Student: The target is the flagellar FliJ protein from an unclassified Caballeronia.

Target sequence: MNKHERLRTAKQVAHIRTLQVERLRAEYERTKVEASAANTAWRNAKDYVDLQRAALRHVLEARGGIDLTLVANLNQALSSAMNAADAARLETDRRNEQVNAQRQACTRSQQLADLADTLAFRAALSHARNREARQANAIEDNMRARWNLP

Starting minibinder: MSESEYEELIKLLKRLFRILTKLEDKDDDGDDDIAIALYLISKLVKALSSGDPDADEFSEVVDEAEKLIEAFE

Modelled complex:
């Protein structure tokens, strides 16, 4: 592969790497939005658990006696609320792990794009120096031919 | 069931509920003590509502409730 073809290939790789960075940054932002939504859902689930716990406490401490049917219903509601909060916590943890993984992917992608840009710049310099050397040799050859007239 | 037995079971039910209060911060624990406590509360409420629980099953529920309470006291 000649130096012109190496320069073109290096520029193509740099362009592809830039497009990959842009794609990964968009994915990272989407993942952050999803993690924020999961965290909000988890907070709301925890608040609902607190409300159900307070309702059950109120029934258990009632001065007029304990309504066992209401206790059973509130205990089941509290159990369901706690299960939902636990599920929301696990989903939030999973989403936060995805955010961290996506951030690392973005960092690696940027490093690869920077490297590709550096290699394209070096290929451009090599190509330009090669052209200058050929032009200088052609001028010298022309001057030498004049000096060596038959 | 006697009035004394009823009052002792209400006391046990309230003690189990206080364990749920101590577990305010969820731990990512493989043994889900919260689930055990809620299950035992459900069983105690059924026994209190019926007034005539199965003796073997009820004795097991009371024993498990006391073991859970001791673990957190």
């Amino acid at each position: 592969m000649n130096k012109h073809e190496r320069l073109r290939t290096a520029k193509q790789v740099a362009h592809i790497r830039t497009l990959q960075v842009e794609r990964l940054r968009a994915e990272y932002e989407r993942t952050k939005v999803e993690a924020s939504a999961a965290n909000t859902a988890w907070r709301n689930a925890k608040d609902y658990v607190d409300l159900q716990r307070a309702a059950l406490r109120h029934v258990l401490e009632a001065r007029g006696g304990i309504d066992l049917t209401l206790v059973a219903n509130l205990n089941q509601a509290l159990s369901s609320a706690m299960n939902a909060a636990d599920a929301a916590r696990l989903e939030t943890d999973r989403r936060n792990e995805q955010v961290n993984a996506q951030r690392q992917a973005c960092t690696r992608s940027q490093q690869l794009a920077d490297l590709a840009d550096t290699l394209a710049f070096r290929a451009a310099l090599s190509h330009a120096r090669n052209r200058e050397a050929r032009q200088a040799n052609a001028i010298e050859d022309n001057m030498r031919a004049r000096w060596n007239l038959p | 069931m006697s009035e004394s037995e009823y009052e002792e079971l209400i006391k046990l039910l309230k003690r189990l509920f206080r364990i749920l209060t101590k577990l305010e911060d969820k731990d990512d624990d493989g043994d889900d003590d919260i689930a055990i406590a809620l299950y035992l509360i459900s069983k105690l409420v059924k026994a209190l509502s019926s007034g005539d629980p199965d003796a073997d099953e009820f004795s097991e529920v009371v024993d498990e409730a006391e073991k859970l309470i001791e673990a957190f006291e």

Nothing here is measured; the structures and all effects on binding are computed predictions.

What happens on changing the binder's aspartate 31 to isoleucine?

Tutor: The modelled interaction stays about the same, so the starting design remains the parent. Asp31, in the second helix, has no lasting contact with the target. The mutant cannot be placed reliably, which leaves the role of Ile31 open.

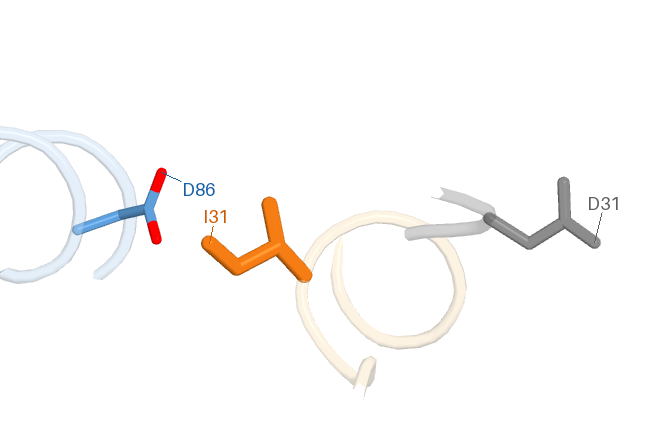
Aspartate 31 to isoleucine near target Asp86, overlaid on the parent's pose, with the old side chain gray, the new one orange and target residues blue. Dashes in these pictures mark polar contacts in a single prediction; the text goes by what most predictions agree on, which may be fewer bonds.

Student: And glutamate 24 to aspartate, in the first helix?

Tutor: The calculation has no real preference, and the parent stays. Glu24 rests against target Arg53. The shorter Asp24 keeps that contact and adds a salt bridge, but lies near the target's negative Asp50, so attraction and repulsion may cancel.

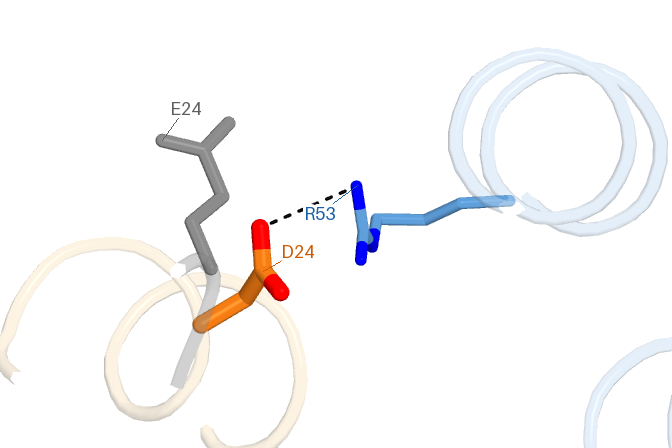
Glutamate 24 to aspartate beside target Arg53.

Student: What about isoleucine 19 to valine with alanine 35 to asparagine?

Tutor: The modelled interaction gets stronger, and this mutant becomes the parent. Neither position, in the first and second helices respectively, holds a steady target contact before or after. The contacts do not explain the gain, and neither mutation can take the credit alone.

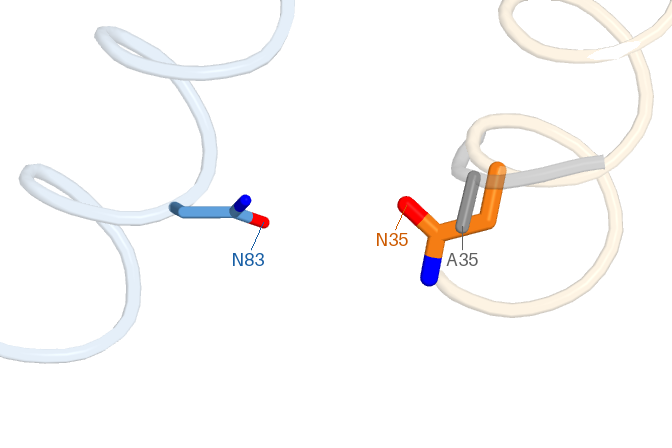
Alanine 35 to asparagine near target Asn83.

Student: Phenylalanine 17 to glutamate, together with leucine 38 to threonine?

Tutor: That pair is strongly disfavored by the calculation and is dropped. Phe17, in the first helix, lies against target Arg53, Leu56, Arg57 and Leu60. Leu38, in the second, meets target Leu78 and Ser79 and has a backbone hydrogen bond with Asn75. The mutant has no dependable pose, perhaps because both patches lose nonpolar cover.

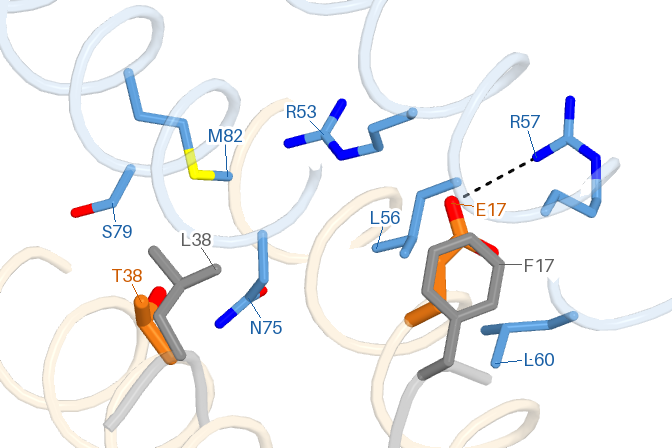
Phenylalanine 17 to glutamate and leucine 38 to threonine, with target residues including Arg53, Leu60 and Asn75.

Student: How does leucine 38 to methionine do by itself?

Tutor: The modelled interaction gets much weaker, so Leu38 stays. Its contacts with target Asn75, Leu78 and Ser79 give way to an uncertain placement. Methionine is also hydrophobic, which suggests that greasiness is not enough here and that shape may matter.

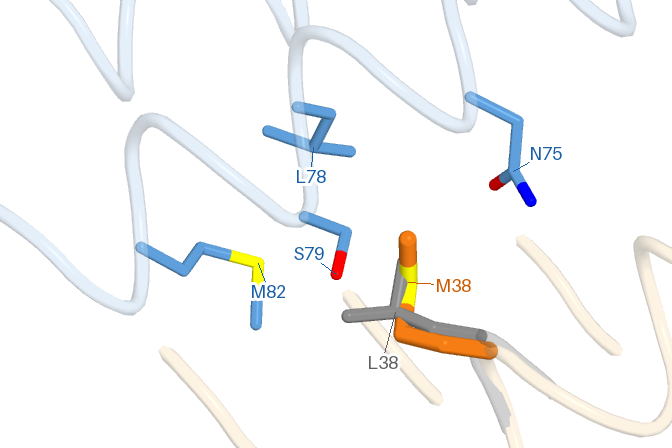
Leucine 38 to methionine among target Asn75, Leu78, Ser79 and Met82.

Student: Then phenylalanine 17 to histidine with leucine 38 to valine?

Tutor: This is computed to be highly unfavorable and is discarded. No reliable pose emerges. Histidine offers target Leu56 and Leu60 a smaller, more polar ring, while valine has less reach toward target Leu78. Either change could be responsible.

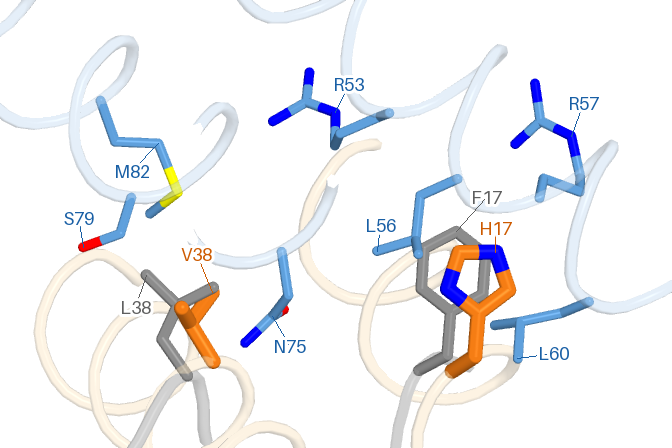
Phenylalanine 17 to histidine and leucine 38 to valine, with target residues including Leu56, Leu60 and Ser79.

Student: Suppose glutamate 24 to aspartate comes with isoleucine 41 to valine.

Tutor: The modelled interaction gets weaker, and the parent stands. In this parent, Glu24 forms a salt bridge with target Arg53 and touches Met82. Asp24 keeps the bridge, but loses Met82 and approaches Asp50. Val41, in the second helix, still meets target Asn75, while target Leu68 trades the binder's Val45 for Tyr6. Asp24 alone was neutral earlier, so the smaller valine may contribute, though it is not isolated.

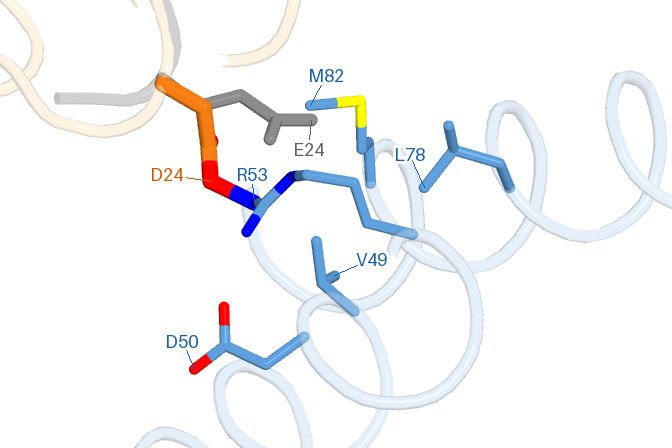
Glutamate 24 to aspartate, with target residues including Asp50, Arg53 and Met82.

Student: What does aspartate 31 to isoleucine do on the current parent?

Tutor: This time it is favored by the calculation and is carried forward. Where Asp31 had no steady contact, Ile31 grazes target Asp86, and the binder's Asp28 gains a salt bridge with target Arg89. Removing a negative charge near Asp86 plausibly helps, but the earlier neutral result suggests that the benefit depends on the rest of the binder.

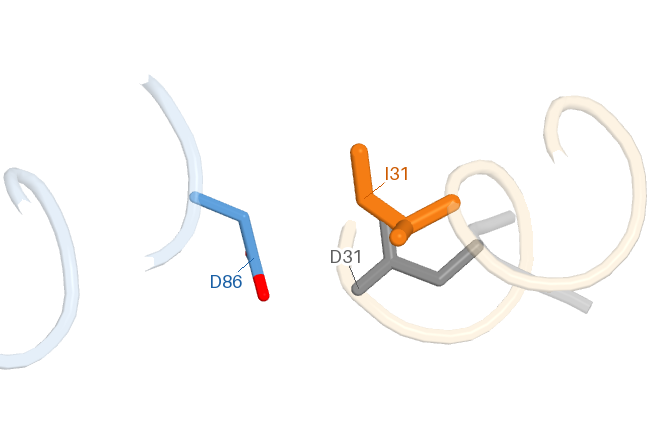
Aspartate 31 to isoleucine beside target Asp86.

Student: Lysine 14 to arginine, in the first helix?

Tutor: It is computed to be unfavorable, so Lys14 is retained. Lysine only brushes target Leu60 and Ile66, whereas arginine forms a hydrogen bond to the Leu60 backbone. However, the bridge from binder Asp28 to target Arg89 disappears. A new hydrogen bond need not improve the whole interface.

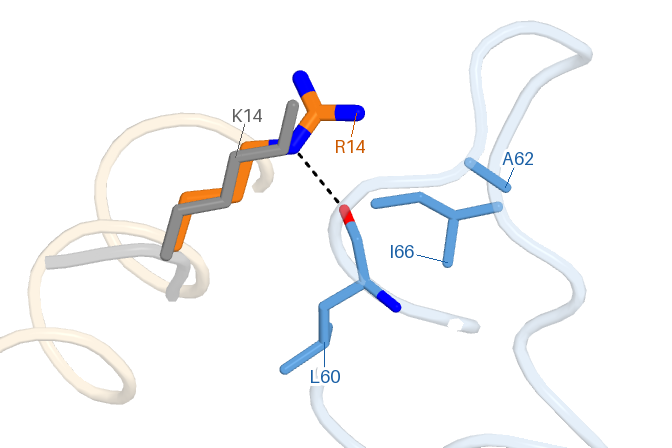
Lysine 14 to arginine near target Leu60, Ala62 and Ile66.

Student: And valine 19 to threonine plus alanine 65 to serine?

Tutor: The modelled interaction is essentially unchanged, as is the parent. Neither position 19 nor position 65, in the third helix, engages the target before or after, which may be why hydroxyl groups are tolerated. Binder Ile31 settles against target Asp86, with no evident benefit.

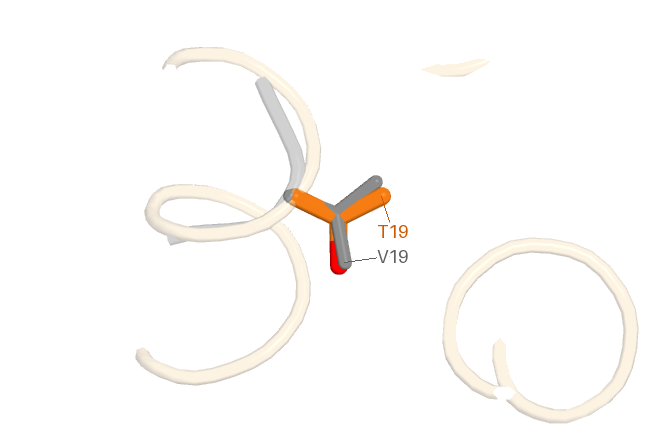
Valine 19 to threonine, with no target residue near enough to draw.

Student: How about isoleucine 41 to methionine with serine 49 to lysine?

Tutor: The calculation favors the pair, which makes this the new parent. Ile41 sat against target Asn75, while the longer Met41 lightly touches Leu56, Leu60 and Asn75. Further along the second helix, Ser49 just reached target Leu68, and Lys49 rests against it. Binder Ile31 also meets target Asp86 more fully, although Asp28 loses its bridge to Arg89. Extra reach may help, but I cannot separate the two mutations.

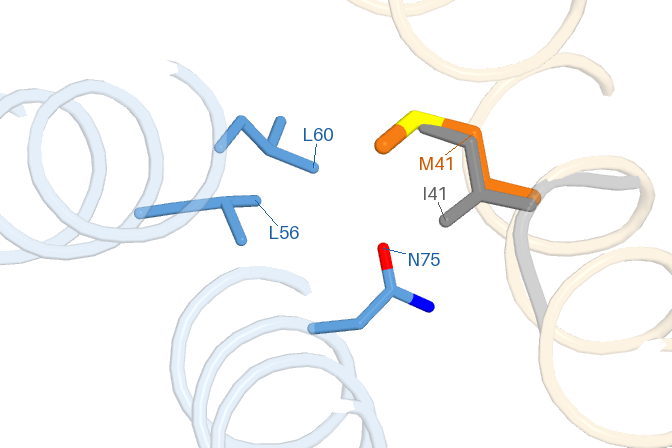
Isoleucine 41 to methionine near target Leu56, Leu60 and Asn75.

Student: Phenylalanine 17 to tyrosine and leucine 38 to aspartate?

Tutor: The modelled interaction gets far weaker, and neither is kept. The old contacts at both sites are replaced by a pose too uncertain to read. Tyrosine preserves the ring but adds a hydroxyl, and aspartate would put a charge by target Leu78. Burying that charge could be costly, though tyrosine's share is unknown.

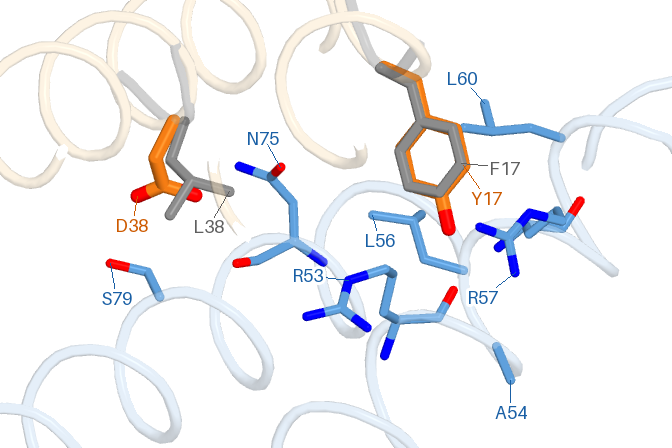
Phenylalanine 17 to tyrosine and leucine 38 to aspartate, overlaid on the parent's pose, with target residues including Arg53, Leu60 and Asn75.

Student: What of lysine 14 to glutamate with asparagine 35 to histidine?

Tutor: These are disfavored by the calculation, so the parent holds. Glu14 skims target Leu60 and Ile66 just as lysine did. Asn35 grazes target Asn83, and His35 adds a faint contact with Met82. Binder Ile31 loses its close contact with target Asp86, but these small shifts give no clear explanation.

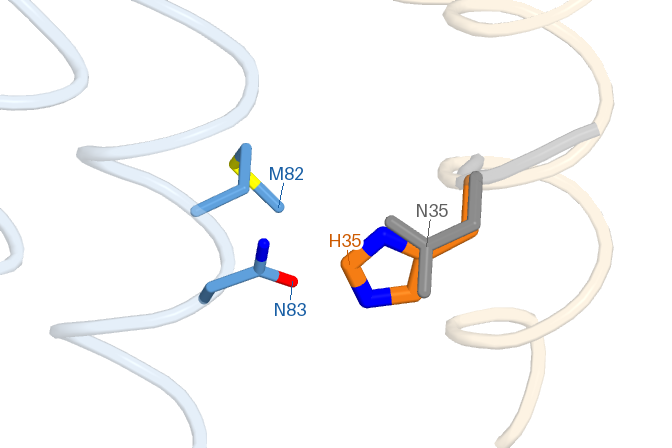
Asparagine 35 to histidine near target Met82 and Asn83.

Student: And leucine 38 to histidine alone?

Tutor: The modelled interaction gets stronger, and His38 joins the parent. It keeps leucine's backbone hydrogen bond with target Asn75 and its contacts with Leu78 and Ser79, then adds another hydrogen bond to Asn75 and reaches Met82. Binder Ile31 and Met41 now lie against target Asn83 and Asn75 respectively, while Glu24 loses packing with Arg53 and Met82 and nears Asp50. A flat ring with polar nitrogens may suit this mixed surface in a way methionine did not, although methionine was tried on an earlier parent.

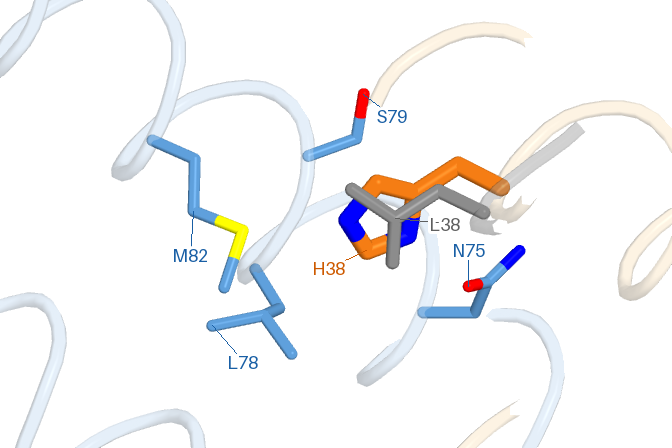
Leucine 38 to histidine among target Asn75, Leu78, Ser79 and Met82.

Student: Phenylalanine 17 to proline, with serine 42 to leucine?

Tutor: The combination is computed to be unfavorable and is left behind. Pro17 still meets target Leu56 and Leu60, but loses Arg53 and Arg57, and proline may strain the helix. Leu42, in the second helix, only skims target Asn75, as serine did. Binder Leu13 gains target Val71, while Val45 loses Ala72. The missing ring is a plausible cause, but it is not tested alone.

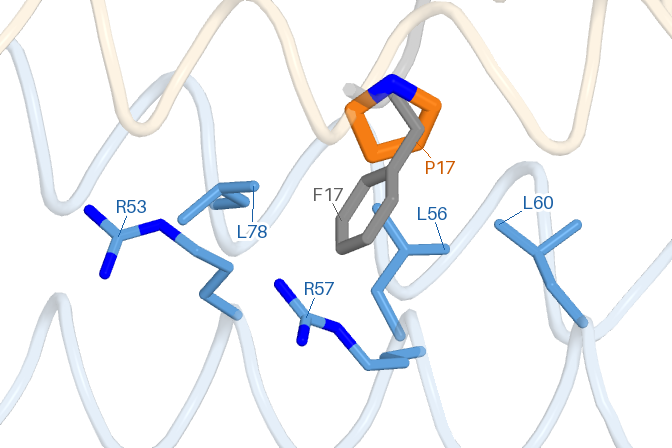
Phenylalanine 17 to proline, with target residues including Arg53, Leu56, Arg57 and Leu60.

Student: Glutamate 24 to serine and aspartate 32 to asparagine?

Tutor: The calculation rates this about level with the parent, which stays. Ser24 swaps the salt bridge to target Arg53 for a hydrogen bond and removes the like charge near Asp50, possibly an even trade. Asn32, like Asp32, has no regular target contact. Elsewhere, binder Thr21 meets target Arg53 and Asp27 forms a salt bridge with target Lys46, while Met41 loses its packing against Asn75.

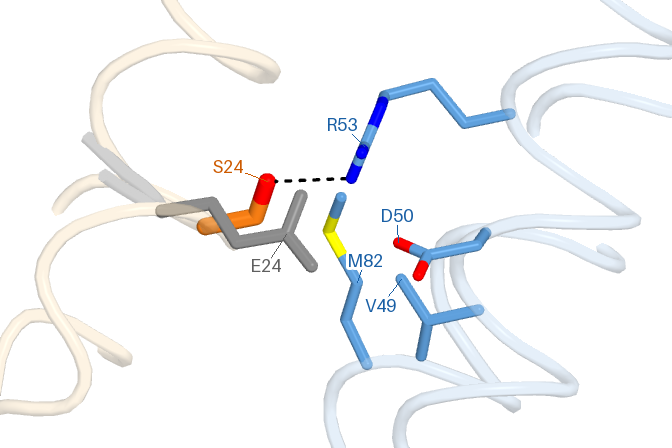
Glutamate 24 to serine, with target residues including Asp50 and Arg53.

Student: Which design comes out best overall?

Tutor: The one carrying Val19, Ile31, Asn35, His38, Met41 and Lys49. Its modelled interaction is far stronger than the starting design's, and its interface is predicted with confidence.

Final sequence: MSESEYEELIKLLKRLFRVLTKLEDKDDDGIDDINIAHYLMSKLVKALKSGDPDADEFSEVVDEAEKLIEAFE

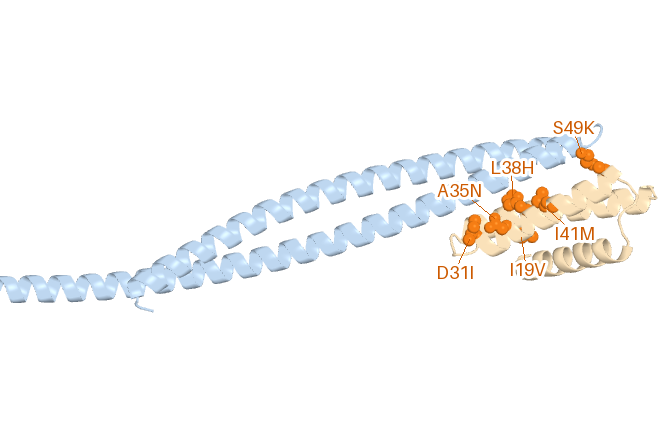
The final complex, with the target pale blue, the binder pale orange and the side chains that differ from the start as orange spheres.

Student: So what does this target want from a binder?

Tutor: The predictions favor two helices with a largely nonpolar face and well-placed polar groups. On the first, keep Phe17 across target Arg53, Leu56, Arg57 and Leu60, with Leu13 against Leu60 and Ile10 against Ile66. Position 24 can offer target Arg53 either an acid or a hydroxyl.

On the second, the predictions favor His38, which hydrogen-bonds to target Asn75 while covering Leu78, Ser79 and Met82. Binder Ile31 meets target Asn83 and Asp86, Ile34 meets Met82, and Asn35 hydrogen-bonds to Asn83. Long side chains are favored as a pair at 41 and 49, with Met41 against target Asn75 and Lys49 hydrogen-bonding to Thr69. Lys49 also joins the hydrophobic Val45 and Leu48 around target Leu68.

The calculations argue against methionine at 38 and arginine at 14. Be wary too of threonine, valine or aspartate at 38, and of replacing Phe17, although those changes were disfavored only in pairs.